# An antibody Fv against PqqD

The starting design was an antibody Fv set against coenzyme PQQ synthesis protein D (PqqD) from Cyclonatronum, with its heavy-chain CDR-H2 along a target strand and neighbouring helix, and its light chain over an adjoining patch. All structures and binding outcomes here are computed predictions, not measurements.

Target sequence: MSHPKISDIIKQRPNFASEPVNGERILVPVRGRMAEFNTMLTLNPSASVLWEAINEQTTIESLVEALTNKYEVDRETARADVNEFIDELHTFMTSVPN

Starting Fv: VH: QVQLQESGPGLVAPSQSLSITCTVSGFSLKKYRINWVRQPPGKGLEWLGMIINKGIMAYNSALKSRLSISKDNSKSQVFLKMNSLHTDDTARYYCAREDDGSLVYWGQGTTVTVSS VL: DIVLTQSPASLSASVGETVTITCRASGNLDDKVAWYQQKQGKSPQLLVYYADNLADGVPSRFSGSGSGTQYSLKINSLQPDDFGSYYCQHYFFSLTFGGGTKLEIK

Predicted structure:
């Protein structure tokens, strides 16, 4: 059972370009009304790990594991960070002026 | 009740780095986005960037290569770092809390002078 | 990039007059426009958000209007306390300010 916000993020990915820059990642809208605003987001290294880990089988817990496998962070802190990341990424990727 | 206060170095030499801290009170940094805005003497407002959460930031594209914004929720602090300073980076620097996109609460600002 | 062109750059008016400041965008802003007042030596203060909503505590002589690519701030019956600088701002995940309007009271 897929997380609804993760599913939406996956559906929106073709509307964004993603490029690594100096250990960070830049997300830029390339289609639709969002591209008119020339808006971009920067993902720091840990957020980039989460972005790369998203696929059709991803759950909140699989993202938590991606962080705890790579960083010295406790699971409750990692879970809070994952939930905040998913919420804000979803908001950005599904926002349309109108 | 809601308060933001900037603290910076005052005077910095060209080519060095700038670090400014925004200390907030009266609200949770987890719930609100903090923006950085600067104003050169006698000139208008220039948006620098914002921190959306610990891992997601947005920056003014003209300045992005030199900017880094981060925060520490437990200390109620947001940080602005700017590298490779020029004299035209001299400005008053503000942090401001966003409510649905508009900047409702502003700090008093801190003046940074870049001079050799 | 969305570019905001604010006009006029400066304006002189008498107490009691009505003035209008305009903000024109290079693309549709979908009413995501704010207006700020900045008095000399002070931080900016929000006047209007979402094109036409007054922020708390702002006198009703201020009003915002517009849609699409053109937006305006109107100040009816100018008071001595209204002089200062005014900025429009577009906000959608990134922020852009207009160049400002300096309002001087004669």
């Amino acid at each position: 059972m897929s997380h609804p916000k993760i599913s939406d993020i996956i559906k929106q990915r073709p509307n964004f370009a993603s490029e690594p820059v100096n250990g960070e990642r830049i997300l830029v809208p390339v289609r639709g009304r969002m591209a008119e605003f020339n808006t971009m987001l920067t993902l720091n290294p840990s957020a980039s790990v989460l972005w790369e880990a998203i696929n059709e089988q991803t759950t909140i817990e699989s993202l938590v594991e991606a962080l705890t496998n790579k960083y010295e962070v406790d699971r409750e802190t990692a879970r809070a960070d994952v939930n905040e990341f998913i919420d804000e990424l979803h908001t950005f990727m599904t926002s349309v002026p109108n | 009740q809601v308060q933001l206060q900037e603290s910076g170095p005052g005077l910095v030499a060209p080519s060095q780095s700038l670090s400014i801290t925004c200390t907030v009170s009266g609200f949770s940094l987890k719930k609100y986005r903090i923006n950085w805005v600067r104003q050169p003497p006698g000139k208008g407002l220039e948006w620098l960037g914002m921190i959306i959460n610990k891992g997601i930031m947005a920056y003014n594209s003209a300045l992005k290569s030199r900017l880094s914004i981060s925060k520490d929720n437990s200390k109620s602090q947001v940080f602005l770092k700017m590298n490779s300073l020029h004299t035209d980076d001299t400005a008053r620097y503000y942090c401001a809390r966003e409510d649905d996109g508009s900047l409702v609460y502003w700090g008093q600002g801190t003046t940074v002078t870049v001079s050799s | 990039d969305i570019v905001l062109t604010q006009s006029p750059a400066s304006l002189s008016a008498s107490v009691g007059e009505t003035v209008t400041i305009t903000c024109r965008a290079s693309g549709n802003l979908d009413d995501k426009v704010a207006w700020y007042q900045q008095k000399q030596g002070k931080s900016p203060q929000l006047l209007v958000y979402y094109a036409d909503n007054l922020a708390d505590g702002v006198p009703s002589r201020f009003s915002g209007s517009g849609s699409g690519t053109q937006y305006s701030l109107k100040i009816n019956s100018l008071q001595p306390d209204d002089f200062g600088s005014y900025y429009c701002q577009h906000y959608f995940f990134s922020l852009t300010f207009g160049g400002g309007t300096k309002l001087e009271i004669k």

Numbering is sequential along each chain. Heavy-chain G55 and M57 made backbone hydrogen bonds with target N44 and T42, while heavy-chain I56 lay against target L41, L43, F85, E88 and L89. Light-chain I2, H90 and F92 gathered around target F37. Salt bridges joined heavy-chain R33 to target E88, heavy-chain K54 to target D81, and light-chain D30 to target R33.

## CDR-H2 and the flanking salt bridges

Round 1 paired heavy-chain G55M with light-chain F92M, and the modelled interaction became much stronger. Heavy-chain M55 kept the backbone bond to target N44 and added side-chain packing against N44, S46, A47 and D81. Light-chain M92 retained target F37 but gave up M34, S95 and P97. Filling space that glycine left empty plausibly helped, although neither mutation was tested alone. Both were carried forward.

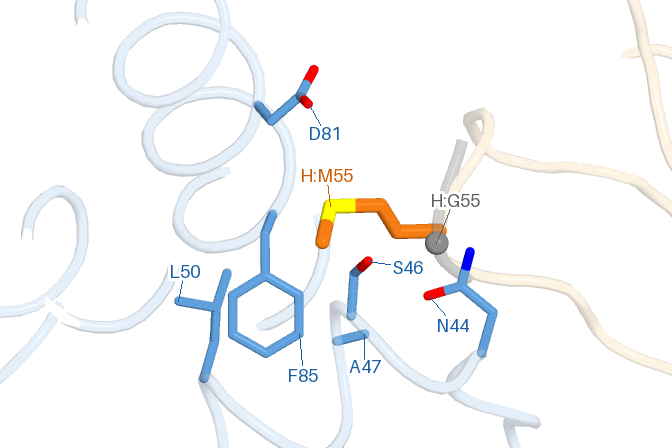
Heavy-chain G55M near target N44, S46, A47 and D81, with the old side chain gray, the new one orange and target residues blue. Throughout, dashed lines are the polar contacts of just the one model drawn; a bond that most other predictions lack is treated as absent in the text.

In round 2, heavy-chain M57D was strongly disfavored against the best design so far. The backbone bond to target T42 survived, but the packing against it disappeared. Aspartate probably paid for shedding water without gaining a charged partner.

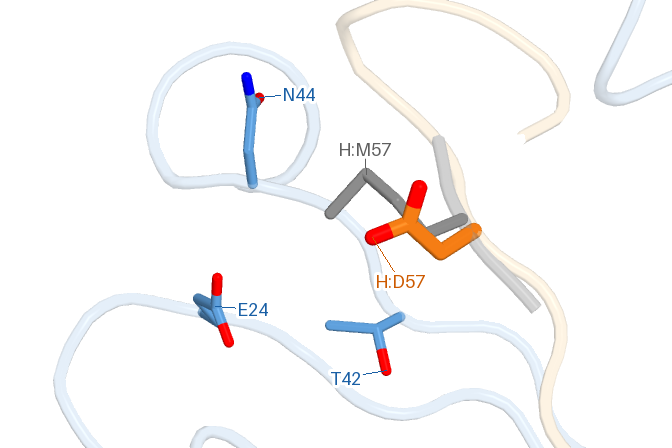
Heavy-chain M57D with target E24, T42 and N44.

Round 3 combined heavy-chain R33T and light-chain D30F, which were predicted to diminish binding sharply. Threonine lost the salt bridge to target E88, and phenylalanine traded the bridge to target R33 for contact with F37 and P97. Either change could have been responsible, and both were dropped.

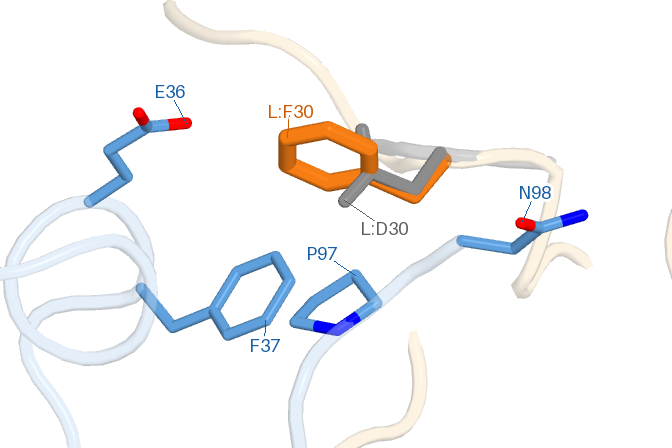
Light-chain D30F near target F37 and P97, with the old binder laid onto the new pose.

## CDR-L3 and the target strand

Light-chain S94G, in round 4, outperformed the best design so far in silico and was kept. Serine had rested against target T39, which glycine only grazed. Meanwhile, heavy-chain W47 gained contact with target T39, I52 with target F92, and M55 with target F85. Removing the side chain may have let the Fv settle differently.

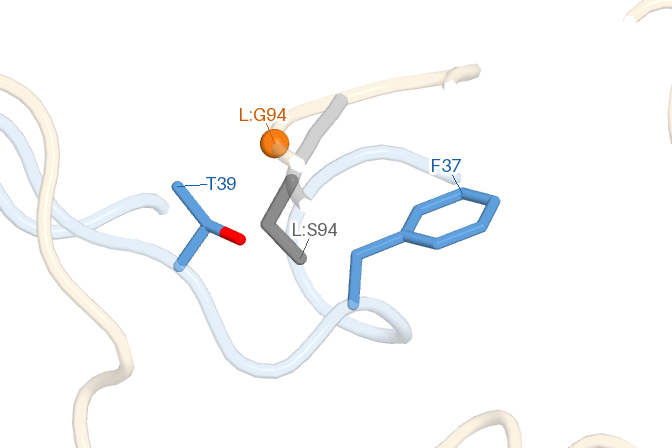
Light-chain S94G with target F37 and T39.

Round 5 introduced heavy-chain A58V/Y59G, which left predicted affinity essentially unchanged and was not adopted. Valine touched target F92 as alanine had. Glycine lost the tyrosine's packing on target T42 but preserved the backbone bond to M40, suggesting that the ring was dispensable in this pairing.

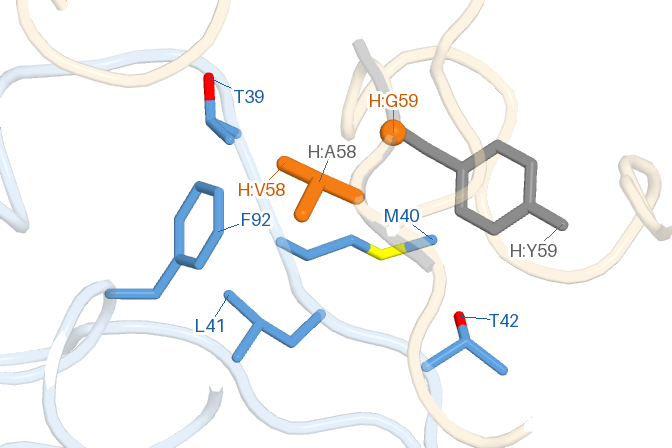
Heavy-chain A58V/Y59G beside target M40, T42 and F92.

The calculation was similarly indifferent to light-chain F93L in round 6, so phenylalanine stayed. Leucine maintained the contacts with target M34, F37, T39 and F92, exchanging P29 for V96. This largely nonpolar patch apparently did not require an aromatic partner.

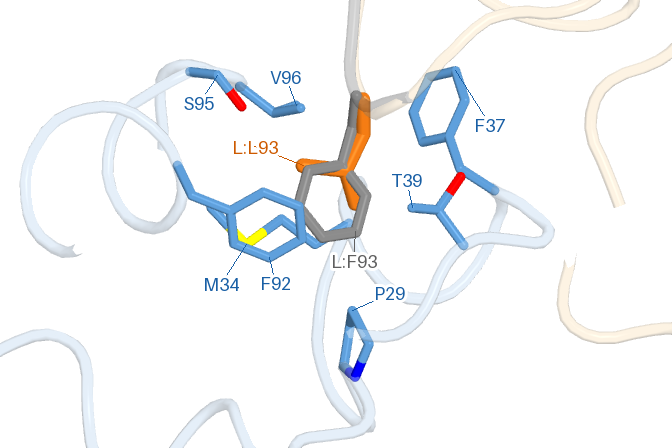
Light-chain F93L among target P29, M34, F37, F92 and V96.

Round 7 brought heavy-chain R33K/K54D together with light-chain F93P, a set expected to enhance affinity. Lysine preserved the salt bridge to target E88, and aspartate the backbone bond to target N44. Proline, which has no amide hydrogen, made no backbone bond to target T39, but lay against M34, F37, F92, S95 and V96. It may also have stiffened the loop, though its contribution was not isolated. All three mutations entered the best design so far.

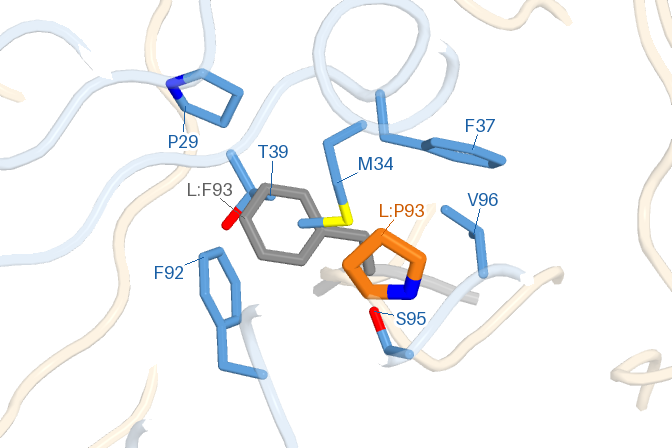
Light-chain F93P among target M34, F37, F92, S95 and V96.

With heavy-chain Y59A and light-chain P93G in round 8, the modelled interaction weakened. Alanine held the backbone bond to target M40 but no longer packed against T42, while glycine only brushed the patch that proline had covered. Since the tyrosine ring had been expendable in round 5, lost packing or added flexibility in CDR-L3 was the likelier cause. Neither mutation was kept.

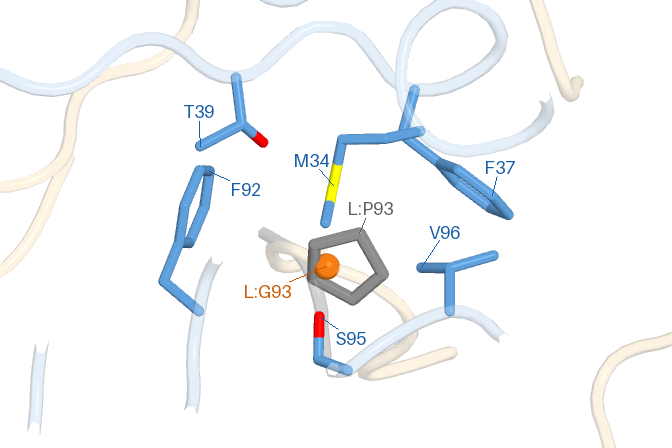
Light-chain P93G facing target M34, F37, F92, S95 and V96.

## CDR-H2 between strand and helix

Heavy-chain M55T/Y59S, in round 9, underperformed badly in silico and was discarded. No reliable binding pose emerged, so the new contacts could not be read. Methionine had reached across target N44, A47, D81, E84 and F85, a span that short, branched threonine probably could not cover. Serine also removed the ring that had lain against target T42.

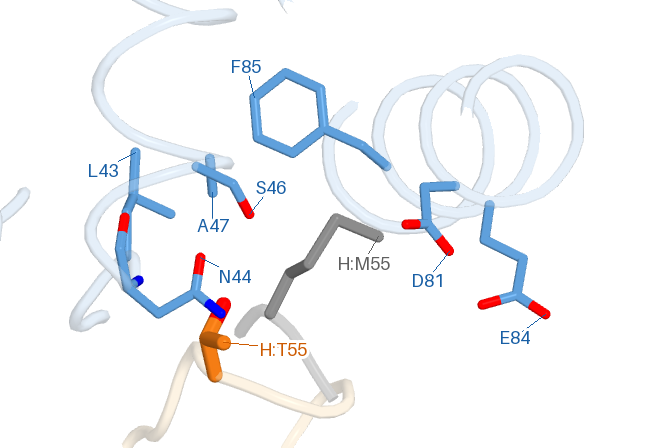
Heavy-chain M55T near target N44, A47, D81 and F85, with the variant laid onto the earlier design's pose.

Round 10 tried heavy-chain K33L/M55P with light-chain D30E, and the set was expected to reduce affinity greatly. Again the model could not place the Fv with confidence. Leucine could not form a salt bridge with target E88, proline would restrict the backbone that paired with target N44, and glutamate lengthened the acid facing target R33. Their effects could not be separated, and none was retained.

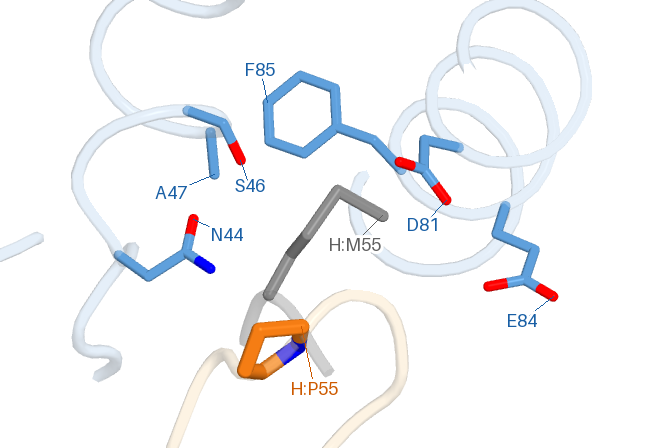
Heavy-chain M55P near target N44, A47, D81 and F85, with the variant laid onto the earlier design's pose.

## The light chain around target R33 and F37

Light-chain D30V made no appreciable difference to predicted binding in round 11 and was not taken up. Valine still touched target P97 but lost the salt bridge to target R33. That bridge therefore seemed to contribute little overall, perhaps because water competed for both charges.

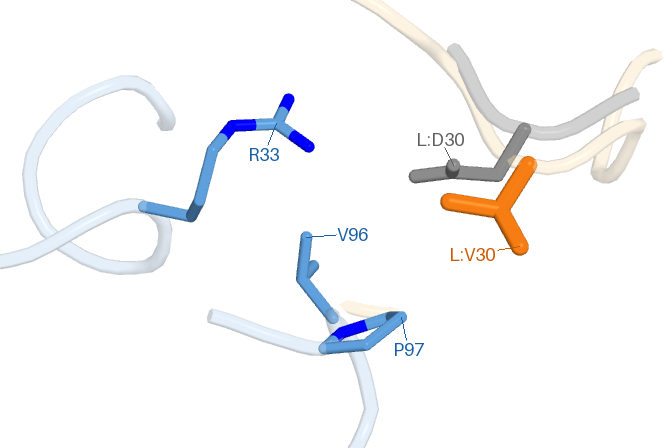
Light-chain D30V with target R33, V96 and P97.

In round 12, light-chain N28T/H90Y/M92H performed on a par with the best design so far in silico. Threonine kept the backbone bond to target R33, and tyrosine the contact with target F37. Where methionine had only skimmed target S95 and V96, histidine met F37 and hydrogen-bonded to T39. Losses on the heavy chain, including I56 against target E88, may have offset this, and the set was left aside.

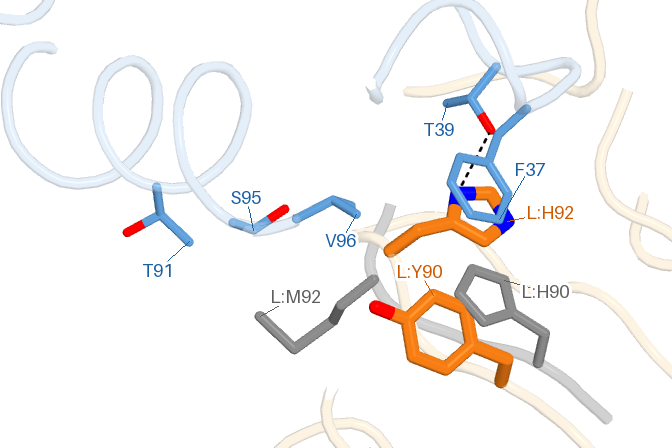
Light-chain H90Y/M92H near target F37 and T39.

Round 13 tested light-chain P93S, which the calculation neither favored nor disfavored. Of proline's partners, serine retained only target F37, but it restored the backbone bond to T39. Neighbouring light-chain M92 picked up target F37, S95 and V96, apparently compensating. Proline stayed, though it was evidently not essential in the model.

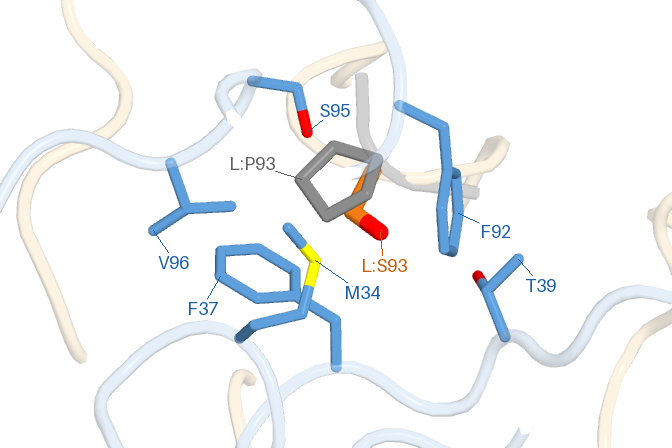
Light-chain P93S with target F37, T39, S95 and V96.

## Both sides of the interface

Round 14 joined heavy-chain D54M/Y59M to light-chain P93V, and was predicted to diminish binding. The methionines kept the backbone bonds to target N44 and M40, with heavy-chain M59 packing against M40 instead of T42. Valine covered target M34, F37, T39 and F92 but left S95 and V96. These contacts offered no clear explanation, and the mutations were dropped.

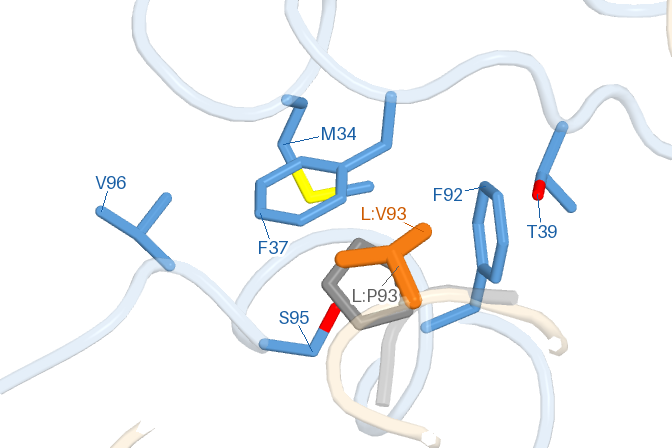
Light-chain P93V among target M34, F37, T39 and F92.

Heavy-chain D54N/A58S with light-chain D30W, in round 15, made the modelled interaction far weaker and went no further. Asparagine preserved the backbone bond to target N44, and serine added a hydrogen bond to the backbone of target M40. Tryptophan replaced the salt bridge and the contact with target P97 by packing against R33, F37 and V96. Its bulk may have shifted the Fv, since heavy-chain M55 and I56 lost contact with target E84 and E88, respectively.

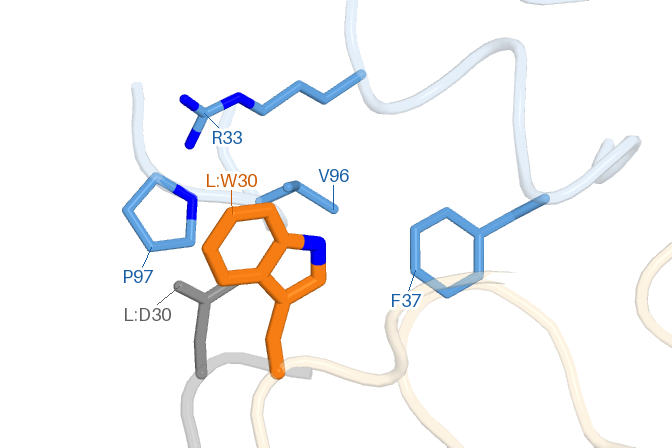
Light-chain D30W with target R33, F37, V96 and P97.

In round 16, the calculation heavily disfavored heavy-chain K33F with light-chain D30Y/M92T. Phenylalanine lay against target E88 without balancing its charge. Tyrosine hydrogen-bonded to target R33 and touched V96 and P97, while threonine met target S95. As in round 3, the lost bridge to E88 and the aromatic at light-chain position 30 were both suspects. The set was rejected.

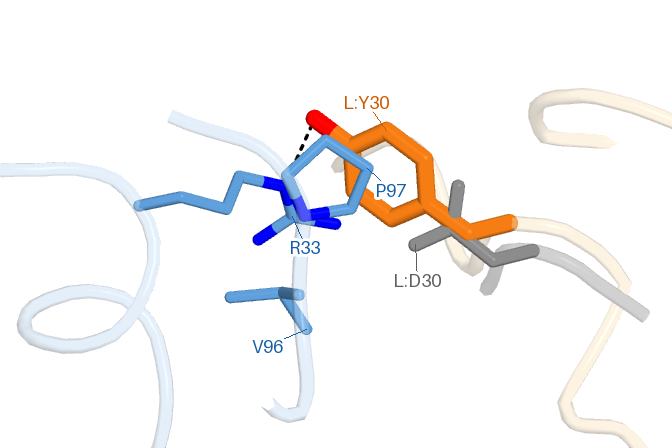
Light-chain D30Y with target R33, V96 and P97.

Heavy-chain N53S, in round 17, was expected to leave affinity about where it was, so asparagine remained. It had scarcely reached target E84 and E88, whereas serine hydrogen-bonded to E84. However, heavy-chain D54 now sat close to that same acid, and repulsion may have cancelled the gain.

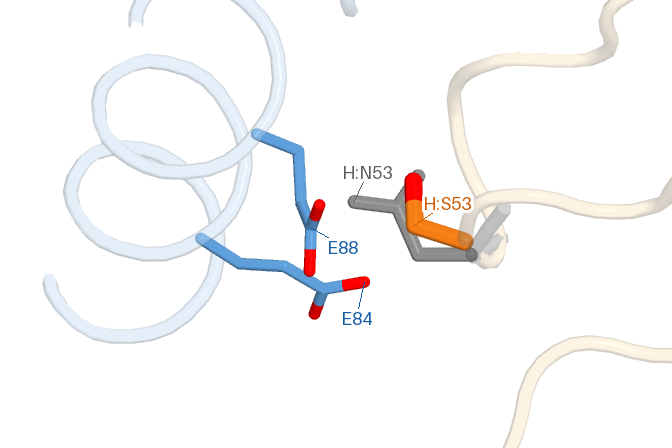
Heavy-chain N53S with target E84 and E88.

Round 18 made heavy-chain D54L/M57F, which underperformed in silico and was not kept. Both backbone bonds, to target N44 and T42, persisted, and neither new side chain gained packing. The contacts did not explain the decline, though exposed nonpolar groups may have suited this edge poorly.

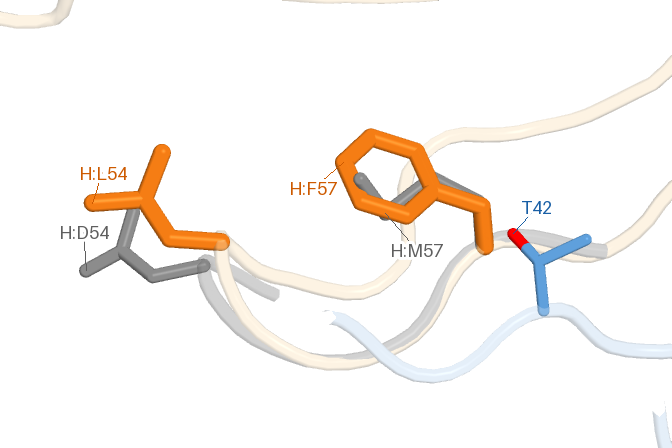
Heavy-chain D54L/M57F beside target T42.

## What the target asks of a binder

The best design overall came from round 7 and was predicted to bind far more strongly than the start, with a confidently modelled interface. It carried heavy-chain R33K/K54D/G55M and light-chain F92M/F93P/S94G.

Final Fv: VH: QVQLQESGPGLVAPSQSLSITCTVSGFSLKKYKINWVRQPPGKGLEWLGMIINDMIMAYNSALKSRLSISKDNSKSQVFLKMNSLHTDDTARYYCAREDDGSLVYWGQGTTVTVSS VL: DIVLTQSPASLSASVGETVTITCRASGNLDDKVAWYQQKQGKSPQLLVYYADNLADGVPSRFSGSGSGTQYSLKINSLQPDDFGSYYCQHYMPGLTFGGGTKLEIK

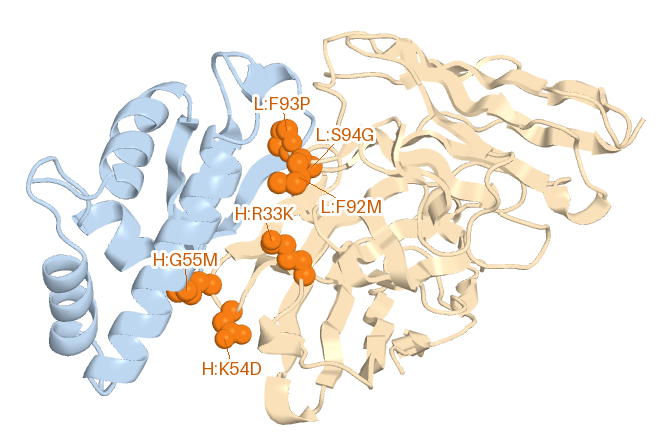
The final complex, with the target pale blue, the binder pale orange and side chains that differ from the start as orange spheres.

The predictions favor a CDR-H2 whose backbone bonds to target M40, T42 and N44. They favor a long, flexible methionine at heavy-chain 55 reaching toward target A47 and F85, with hydrophobic heavy-chain I56 beside it and methionine retained at 57. Every improved design also kept a positive residue at heavy-chain 33 opposite target E88.

On the light chain, the calculation preferred glycine to serine at 94. Position 93 accommodated phenylalanine, leucine, proline or serine near target F37, and position 30 accepted a compact side chain, charged or not.

The clearest thing to avoid is aspartate at heavy-chain 57. Aromatics at light-chain 30, uncharged residues at heavy-chain 33, and threonine or proline at heavy-chain 55 all accompanied large predicted losses. Nonpolar residues at heavy-chain 54 and glycine or valine at light-chain 93 accompanied smaller ones. Those warnings are less certain, because each came only in combination with other mutations.